Student: The target is diaminohydroxyphosphoribosylamino-pyrimidine deaminase from Buchnera aphidicola subsp. Schizaphis graminum, and the binder is a 94-residue minibinder.

Target sequence: MKDRFYMTRAIKLSKLGEFTTSPNPNVGCVIVQNKKIVGEGWHKKYGENHAEINALNMAGEKAKGSTAYITLEPCNHFGKTPPCCDAIIQSGIKNVIISSLDPNPKVSGKGVLYLRKKGISVKIGLMSKESQKYNKGFFKRMRTGLP

Starting design: MKLTEEEKEALKYFKLFVKLSAKYLKRGRKILKKLEGKEDAEKEAEEYAKEYEEFGDDIMAFLMYTKGKYKELIKLYMELMDVYMPIGQILIDQ

In silico complex, binder last:
């Protein structure tokens, strides 16, 4: 299956955020249509768009019917910025492959459930150890509530 | 400005990685042209893919150690990923 090839790229993109996004998580996203990358992104700088939004902006209309490979579960909660889940749904993406769930116990799995409720095929866990390697401090803070 | 011994060593490796990145970019582009022209380059591409992964890991380890100080190398790392992408795609389609 080619899923590991595309997830590997998403993970490599997420590493680029290590140098610019602290304390935010390092996230990478790759959008594939017909065996071509039509959009990709990472969280480039603190305070700027999330990886999913950057990838969707690049893909444009080519996101419709595509597959998104995302290193961390997209957010679905309201009250701050528009949730990345809503952007994914509105884009017409058909399949989402997520490496790691959000480690915050208050929200973990909620993005997945929301996407599935809207008819998107969601798979979880692909290369999860590899994607978490570059977010250990973020994962520790979310699991323990400590800095 | 005076450089520490650690900074001198990091600069030495930075210069080496920039030079090697240029060589890998050039080699990857030639391999891609062969593959797109339907020349027999699959073994060459497989060897390149292996070396690309090892070299990419070395660059990332260096970038982590130097906390991303060398922005030119970050750009070269991205270029390496872009050159590799179509090569890797052809390899997995086999």
């Amino acid at each position: 299956m080619k899923d590991r090839f595309y997830m590997t790229r998403a993970i490599k993109l997420s590493k680029l955020g290590e140098f610019t996004t602290s304390p935010n998580p390092n996230v990478g996203c790759v959008i594939v249509q017909n065996k071509k990358i039509v959009g990709e992104g990472w969280h480039k700088k603190y305070g700027e768009n999330h990886a999913e939004i950057n990838a969707l902006n690049m893909a444009g209309e080519k996101a419709k019917g595509s597959t998104a490979y995302i290193t961390l579960e997209p957010c679905n909660h309201f009250g701050k910025t528009p949730p990345c889940c809503d952007a994914i749904i509105q884009s017409g993406i058909k399949n989402v492959i997520i490496s790691s769930l959000d480690p915050n116990p208050k929200v973990s799995g909620k993005g997945v459930l929301y996407l599935r409720k809207k008819g998107i095929s969601v798979k979880i866990g692909l290369m999860s150890k590899e994607s978490q390697k570059y977010n250990k401090g973020f994962f520790k803070r979310m699991r323990t509530g400590l800095p | 400005m005076k450089l520490t011994e650690e900074e001198k060593e990091a600069l030495k490796y930075f210069k080496l990685f920039v030079k090697l990145s240029a060589k890998y970019l050039k080699r990857g582009r030639k391999i891609l042209k062969k593959l797109e022209g339907k020349e027999d380059a699959e073994k060459e591409a497989e060897e390149y893919a292996k070396e690309y992964e090892e070299f990419g890991d070395d660059i990332m380890a260096f970038l982590m150690y130097t906390k991303g100080k060398y922005k030119e190398l970050i750009k070269l790392y991205m270029e390496l990923m872009d050159v590799y992408m179509p090569i890797g795609q052809i390899l997995i389609d086999q």

How does the binder sit on it?

Tutor: It binds through its second and third helices. Binder M60, L63, M64 and I74 gather around target F19, while Y77 and M78 rest on target L16. Further along helix 3, Y84, M85 and I92 cover target F5. Binder E53, D82 and D93 form salt bridges with target K12, R9 and K35, respectively. All structures and binding effects here are computed, and would need experiments to confirm them.

Student: What happens with M60E+D93E?

Tutor: This mutant is disfavored by the calculation, and its pose is too uncertain to read. In helix 2, M60 lies against target K15 and F19, so glutamate may put a charge where an aromatic ring needs cover. D93E keeps its charge but lengthens the partner of target K35. Either mutation could be responsible.

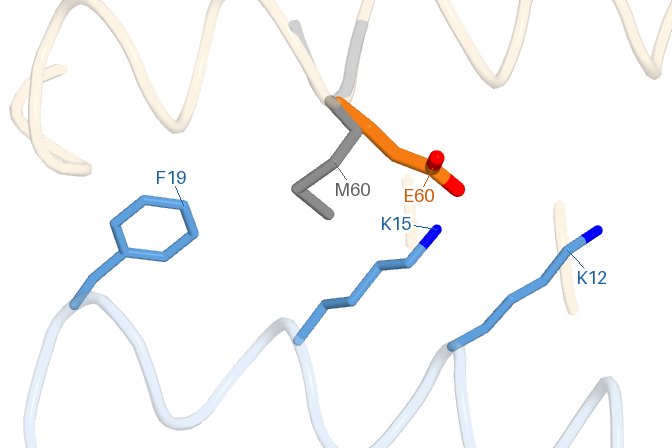
M60E laid onto the earlier pose near target K12, K15 and F19, with the old side chain gray, the new one orange and target residues blue. These views use one predicted model apiece and draw its polar contacts as dashes; a bond that most other predictions lack is treated as absent in the text.

Student: And G68Y+M78W+D82E?

Tutor: It is expected to be a weaker binder, with no reliable placement on the target. All three side chains grow. Loop residue G68 only grazes target F19, M78 fits against target L16 and W42, and D82 pairs with target R9 while lying near the like-charged target E40. Crowding is plausible, but unproven.

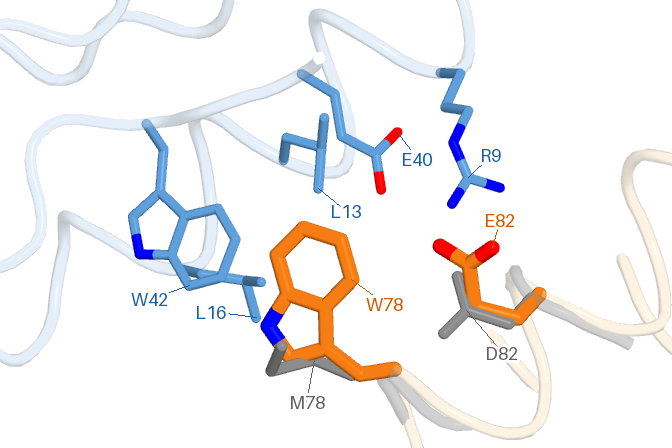
M78W and D82E laid onto the earlier pose, with target R9, L13, L16, E40 and W42.

Student: How does Y52H+L63Q fare?

Tutor: The pair is predicted to be damaging, and again no trustworthy pose emerges. In the starting design, Y52 hydrogen-bonds to target K12 and L63 touches target F19. The shorter histidine might not reach the lysine, and polar glutamine may cover the ring less well.

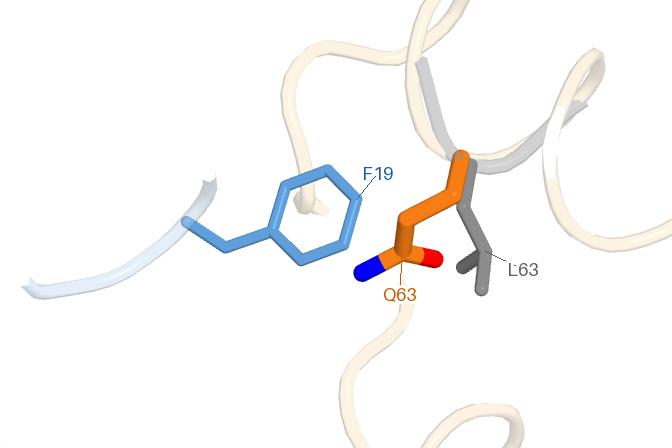
L63Q laid onto the earlier pose beside target F19.

Student: What about M85V alone?

Tutor: It is disfavored, and the binder's position becomes uncertain. From helix 3, the long methionine reaches target F5, R9 and I37. A short, branched valine probably cannot span that surface, and nothing in this mutant makes up for it. The starting design remains the running best.

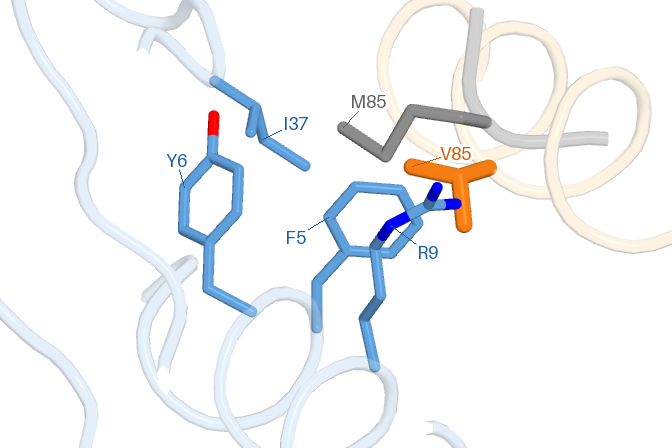
M85V laid onto the earlier pose, with target F5, Y6, R9 and I37.

Student: What does Y65A do?

Tutor: It is predicted to be advantageous and becomes the running best. The tyrosine in helix 2 has no steady target contact, and alanine only brushes target F138 and F139. The gains lie elsewhere: binder Y13 now meets target F138, and binder F62 and T66 meet target F139. Removing a bulky ring seems to let its neighbors settle onto this aromatic patch.

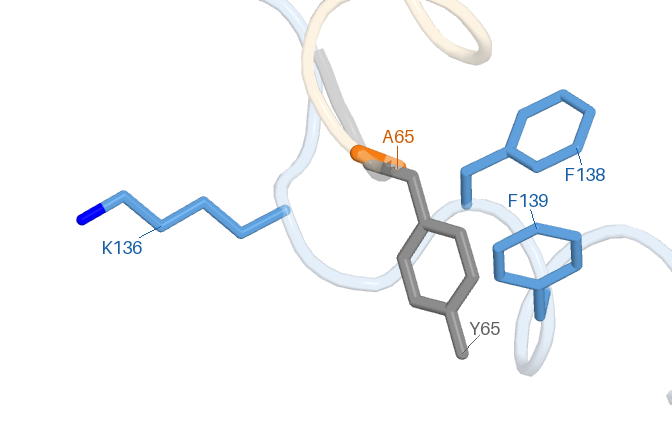
Y65A, with the old binder laid onto the new pose near target K136, F138 and F139.

Student: What comes of adding G56S+A61S?

Tutor: This mutant is expected to be a much stronger binder, and both serines are carried forward. Where G56 has no lasting contact, serine hydrogen-bonds to target K12. A61 touches target Y134 and F138, whereas S61 keeps F138 and hydrogen-bonds to target R141. Binder D57 also gains a salt bridge with target K133 and a hydrogen bond to Y134, though binder D93 loses a salt bridge with target K2. Small hydroxyl groups plausibly suit a close interface bordered by basic residues, but neither serine can be credited alone.

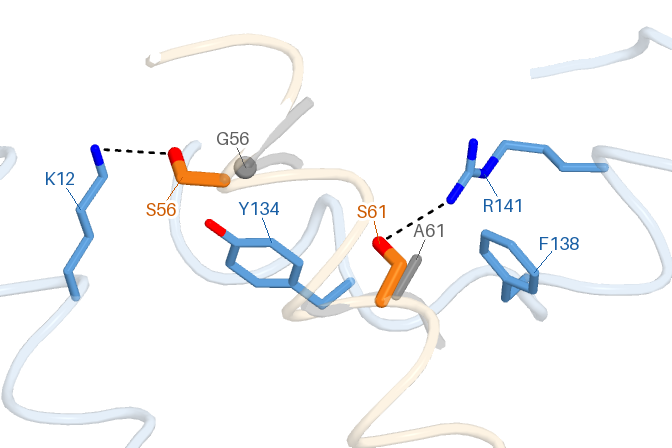
G56S and A61S with target K12, Y134, F138 and R141.

Student: And E6I, in the first helix?

Tutor: The calculation disfavors it. Binder E6 only skims target R143, and isoleucine makes no steady contact. Binder E9 and Y13 lose their packing on target F139, despite some gains along helix 3. The acid may help position helix 1 beside the arginine.

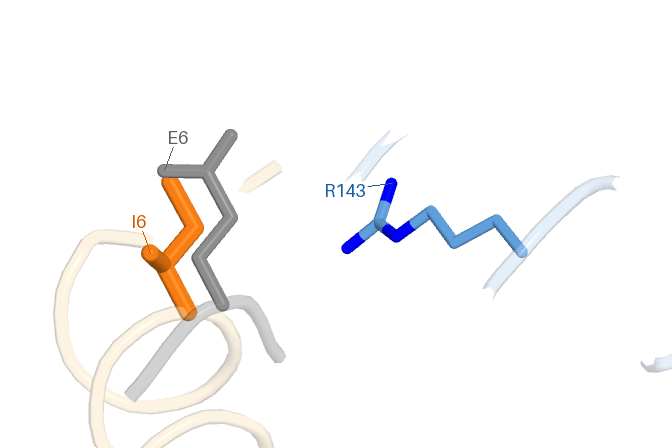
E6I beside target R143.

Student: How about E9M+D57E?

Tutor: That is expected to be a weaker binder. Binder M9 still touches target F139 and R143, but cannot form glutamate's salt bridge with the arginine. E57 gives up aspartate's bonds to target K133 and Y134, and merely grazes target N135. Either loss could matter. Keeping the same charge does not guarantee the same geometry.

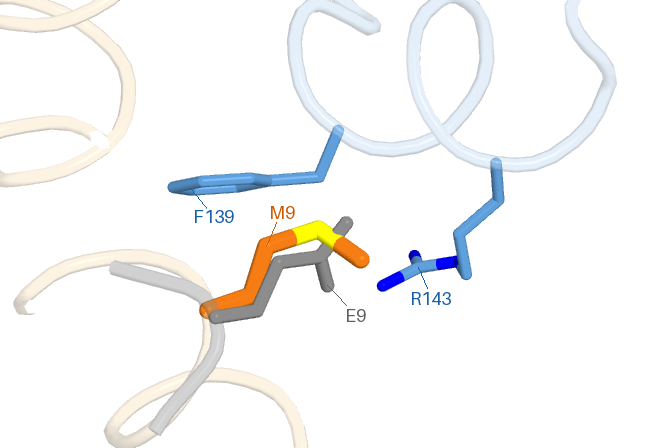
E9M with target F139 and R143.

Student: What is the outcome for F17Y+A65V?

Tutor: It is predicted to be damaging. Binder F17, in helix 1, lies against target F138, while tyrosine scarcely reaches it. V65 touches target F138 as well as the F139 that alanine contacts, yet the mutant still loses out. The added hydroxyl or the bulkier valine may disturb a snug fit.

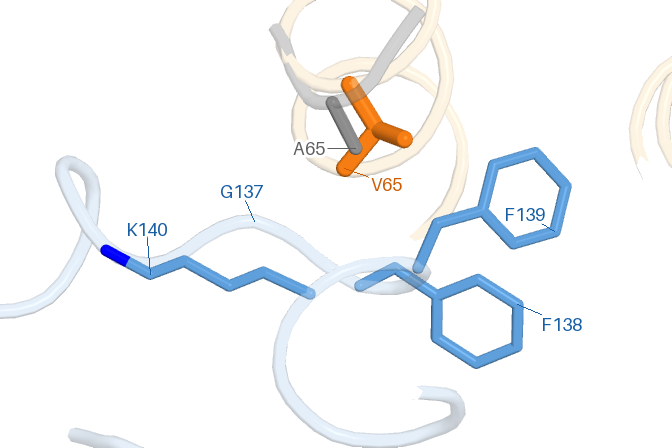
A65V with target G137, F138, F139 and K140.

Student: What about M81E+M85V+D93N?

Tutor: This mutant is favored and becomes the running best, with all three mutations kept. In helix 3, M81 lies against target K12 and L13 and has a backbone hydrogen bond to target R9. Glutamate forms salt bridges with R9 and K12, apparently taking over from binder D82 and E53, which lose theirs. V85 keeps target R9 but leaves I37, whose backbone now hydrogen-bonds to binder Q89. N93 bonds to the backbone of target K35, a residue that D93 hardly touches at this stage.

M85V is disfavored alone in the starting design, so either its surroundings now accommodate it or the other mutations outweigh its cost.

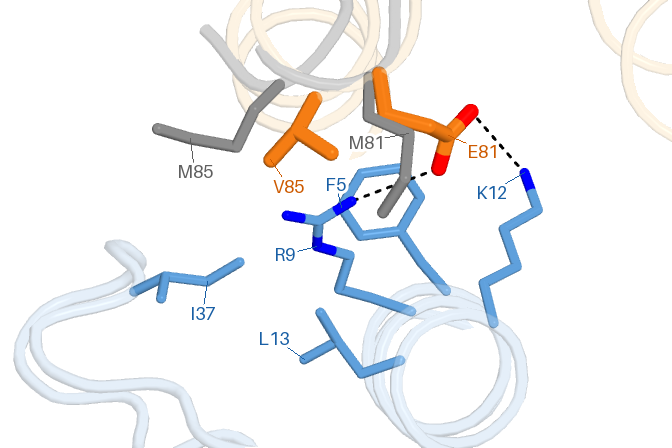
M81E and M85V with target F5, R9, K12, L13 and I37.

Student: How does Q89V compare?

Tutor: It is predicted to be tolerated, with no real change, so Q89 stays. Valine keeps target F5 and I37 but loses Y6, K36 and the hydrogen bond to the I37 backbone. That bond appears dispensable, perhaps because nonpolar packing compensates.

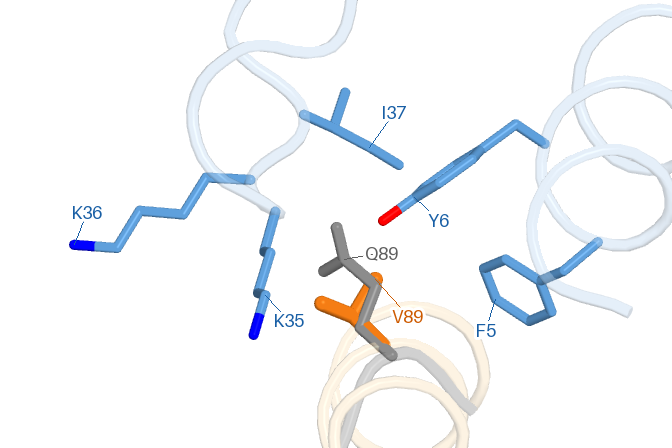
Q89V with target F5, Y6, K35, K36 and I37.

Student: And I74A?

Tutor: A weaker binder is expected. Both side chains touch target F19 from helix 3, so the contacts alone do not explain it. Alanine presumably covers less of the ring, or supports the binder's helices less well.

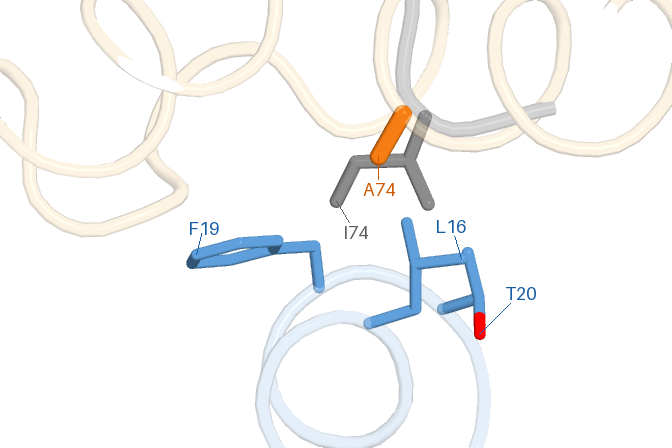
I74A with target L16, F19 and T20.

Student: What happens with F17E+D57E?

Tutor: The calculation disfavors this pair. Binder E17 loses phenylalanine's contact with target F138. E57 still touches target Y134, but without the hydrogen bond or the salt bridge to target K133. Binder E9 and A10 also come away from target F139, and E9 from R143. A charge probably suits the aromatic patch poorly, although the longer acid at 57 may share the blame.

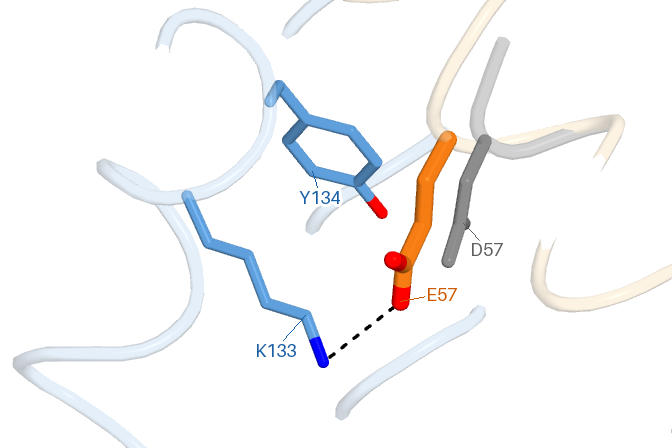
D57E with target K133 and Y134.

Student: What does V83I do?

Tutor: It is predicted to be tolerated, leaving the running best unchanged. Neither side chain at this helix 3 position has a steady target contact, so the extra carbon probably matters little.

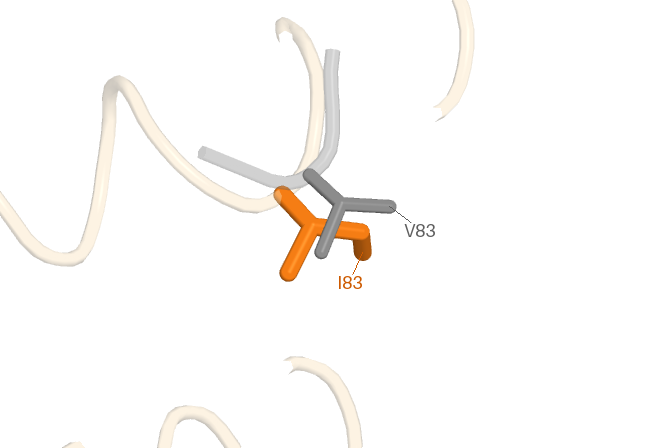
V83I, with no target residue close enough to be drawn.

Student: And S61V+L63Y?

Tutor: It is expected to be a much weaker binder. V61 still touches target F138, and Y63 still touches target F19. Around them, binder M60 loses F19, Y13 loses F138 and E9 loses target F139, despite new contacts such as binder K67 with F19. The larger side chains may shift helix 2 out of its fit, but their effects cannot be separated.

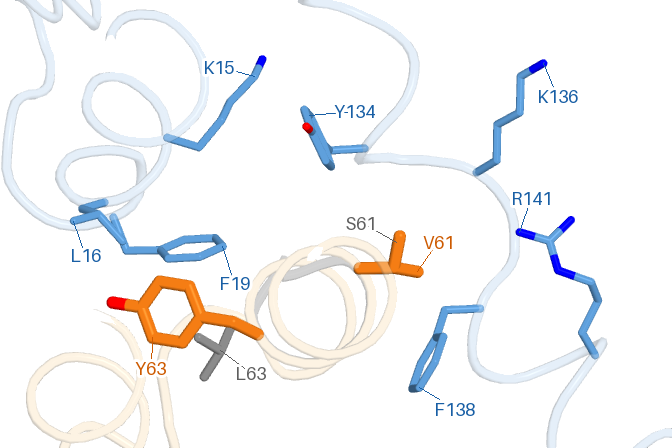
S61V and L63Y with target K15, L16, F19, Y134, K136, F138 and R141.

Student: Which design comes out ahead overall?

Tutor: The one carrying G56S+A61S+Y65A+M81E+M85V+D93N. It has a confidently modelled interface and is expected to be a much stronger binder than the start.

Final design: MKLTEEEKEALKYFKLFVKLSAKYLKRGRKILKKLEGKEDAEKEAEEYAKEYEEFSDDIMSFLMATKGKYKELIKLYMELEDVYVPIGQILINQ

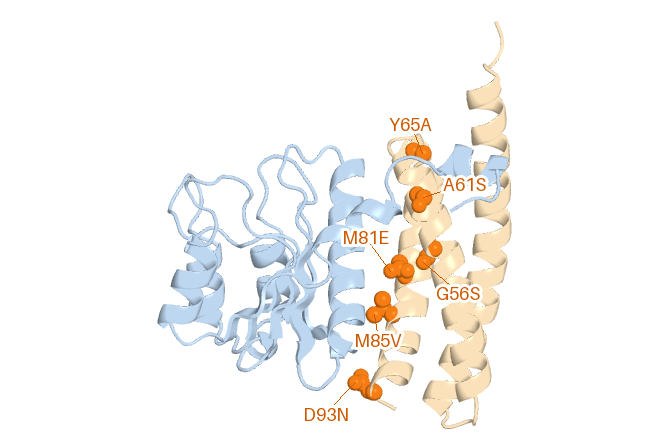
The final complex, with the target pale blue, the binder pale orange and the side chains that differ from the start as orange spheres.

Student: So what does this target want from a binder?

Tutor: The predictions favor nonpolar cover for its aromatic patches. Target F19 takes binder M60, L63, M64 and I74, with Y77 and M78 on nearby target L16. Target F138 and F139 take binder Y13, F17 and F62, with a small alanine at 65. Target F5 takes binder Y84 and I92.

Around these, they favor acids of the right reach: binder E81 for target R9 and K12, D57 for K133, D58 for R141 and E9 for R143. Binder N93 meets the backbone of target K35. Serines at 56 and 61 are favored as a pair, although their hydrogen bonds do not persist in the final model. Positions 83 and 89 allow some freedom.

The calculation argues against shrinking binder I74, making E6 hydrophobic or placing tyrosine at 65. With less certainty, since these mutations come in combinations, it also discourages polar residues at 17, 60 and 63, a longer acid at 57, and added bulk at 61, 63 and 78.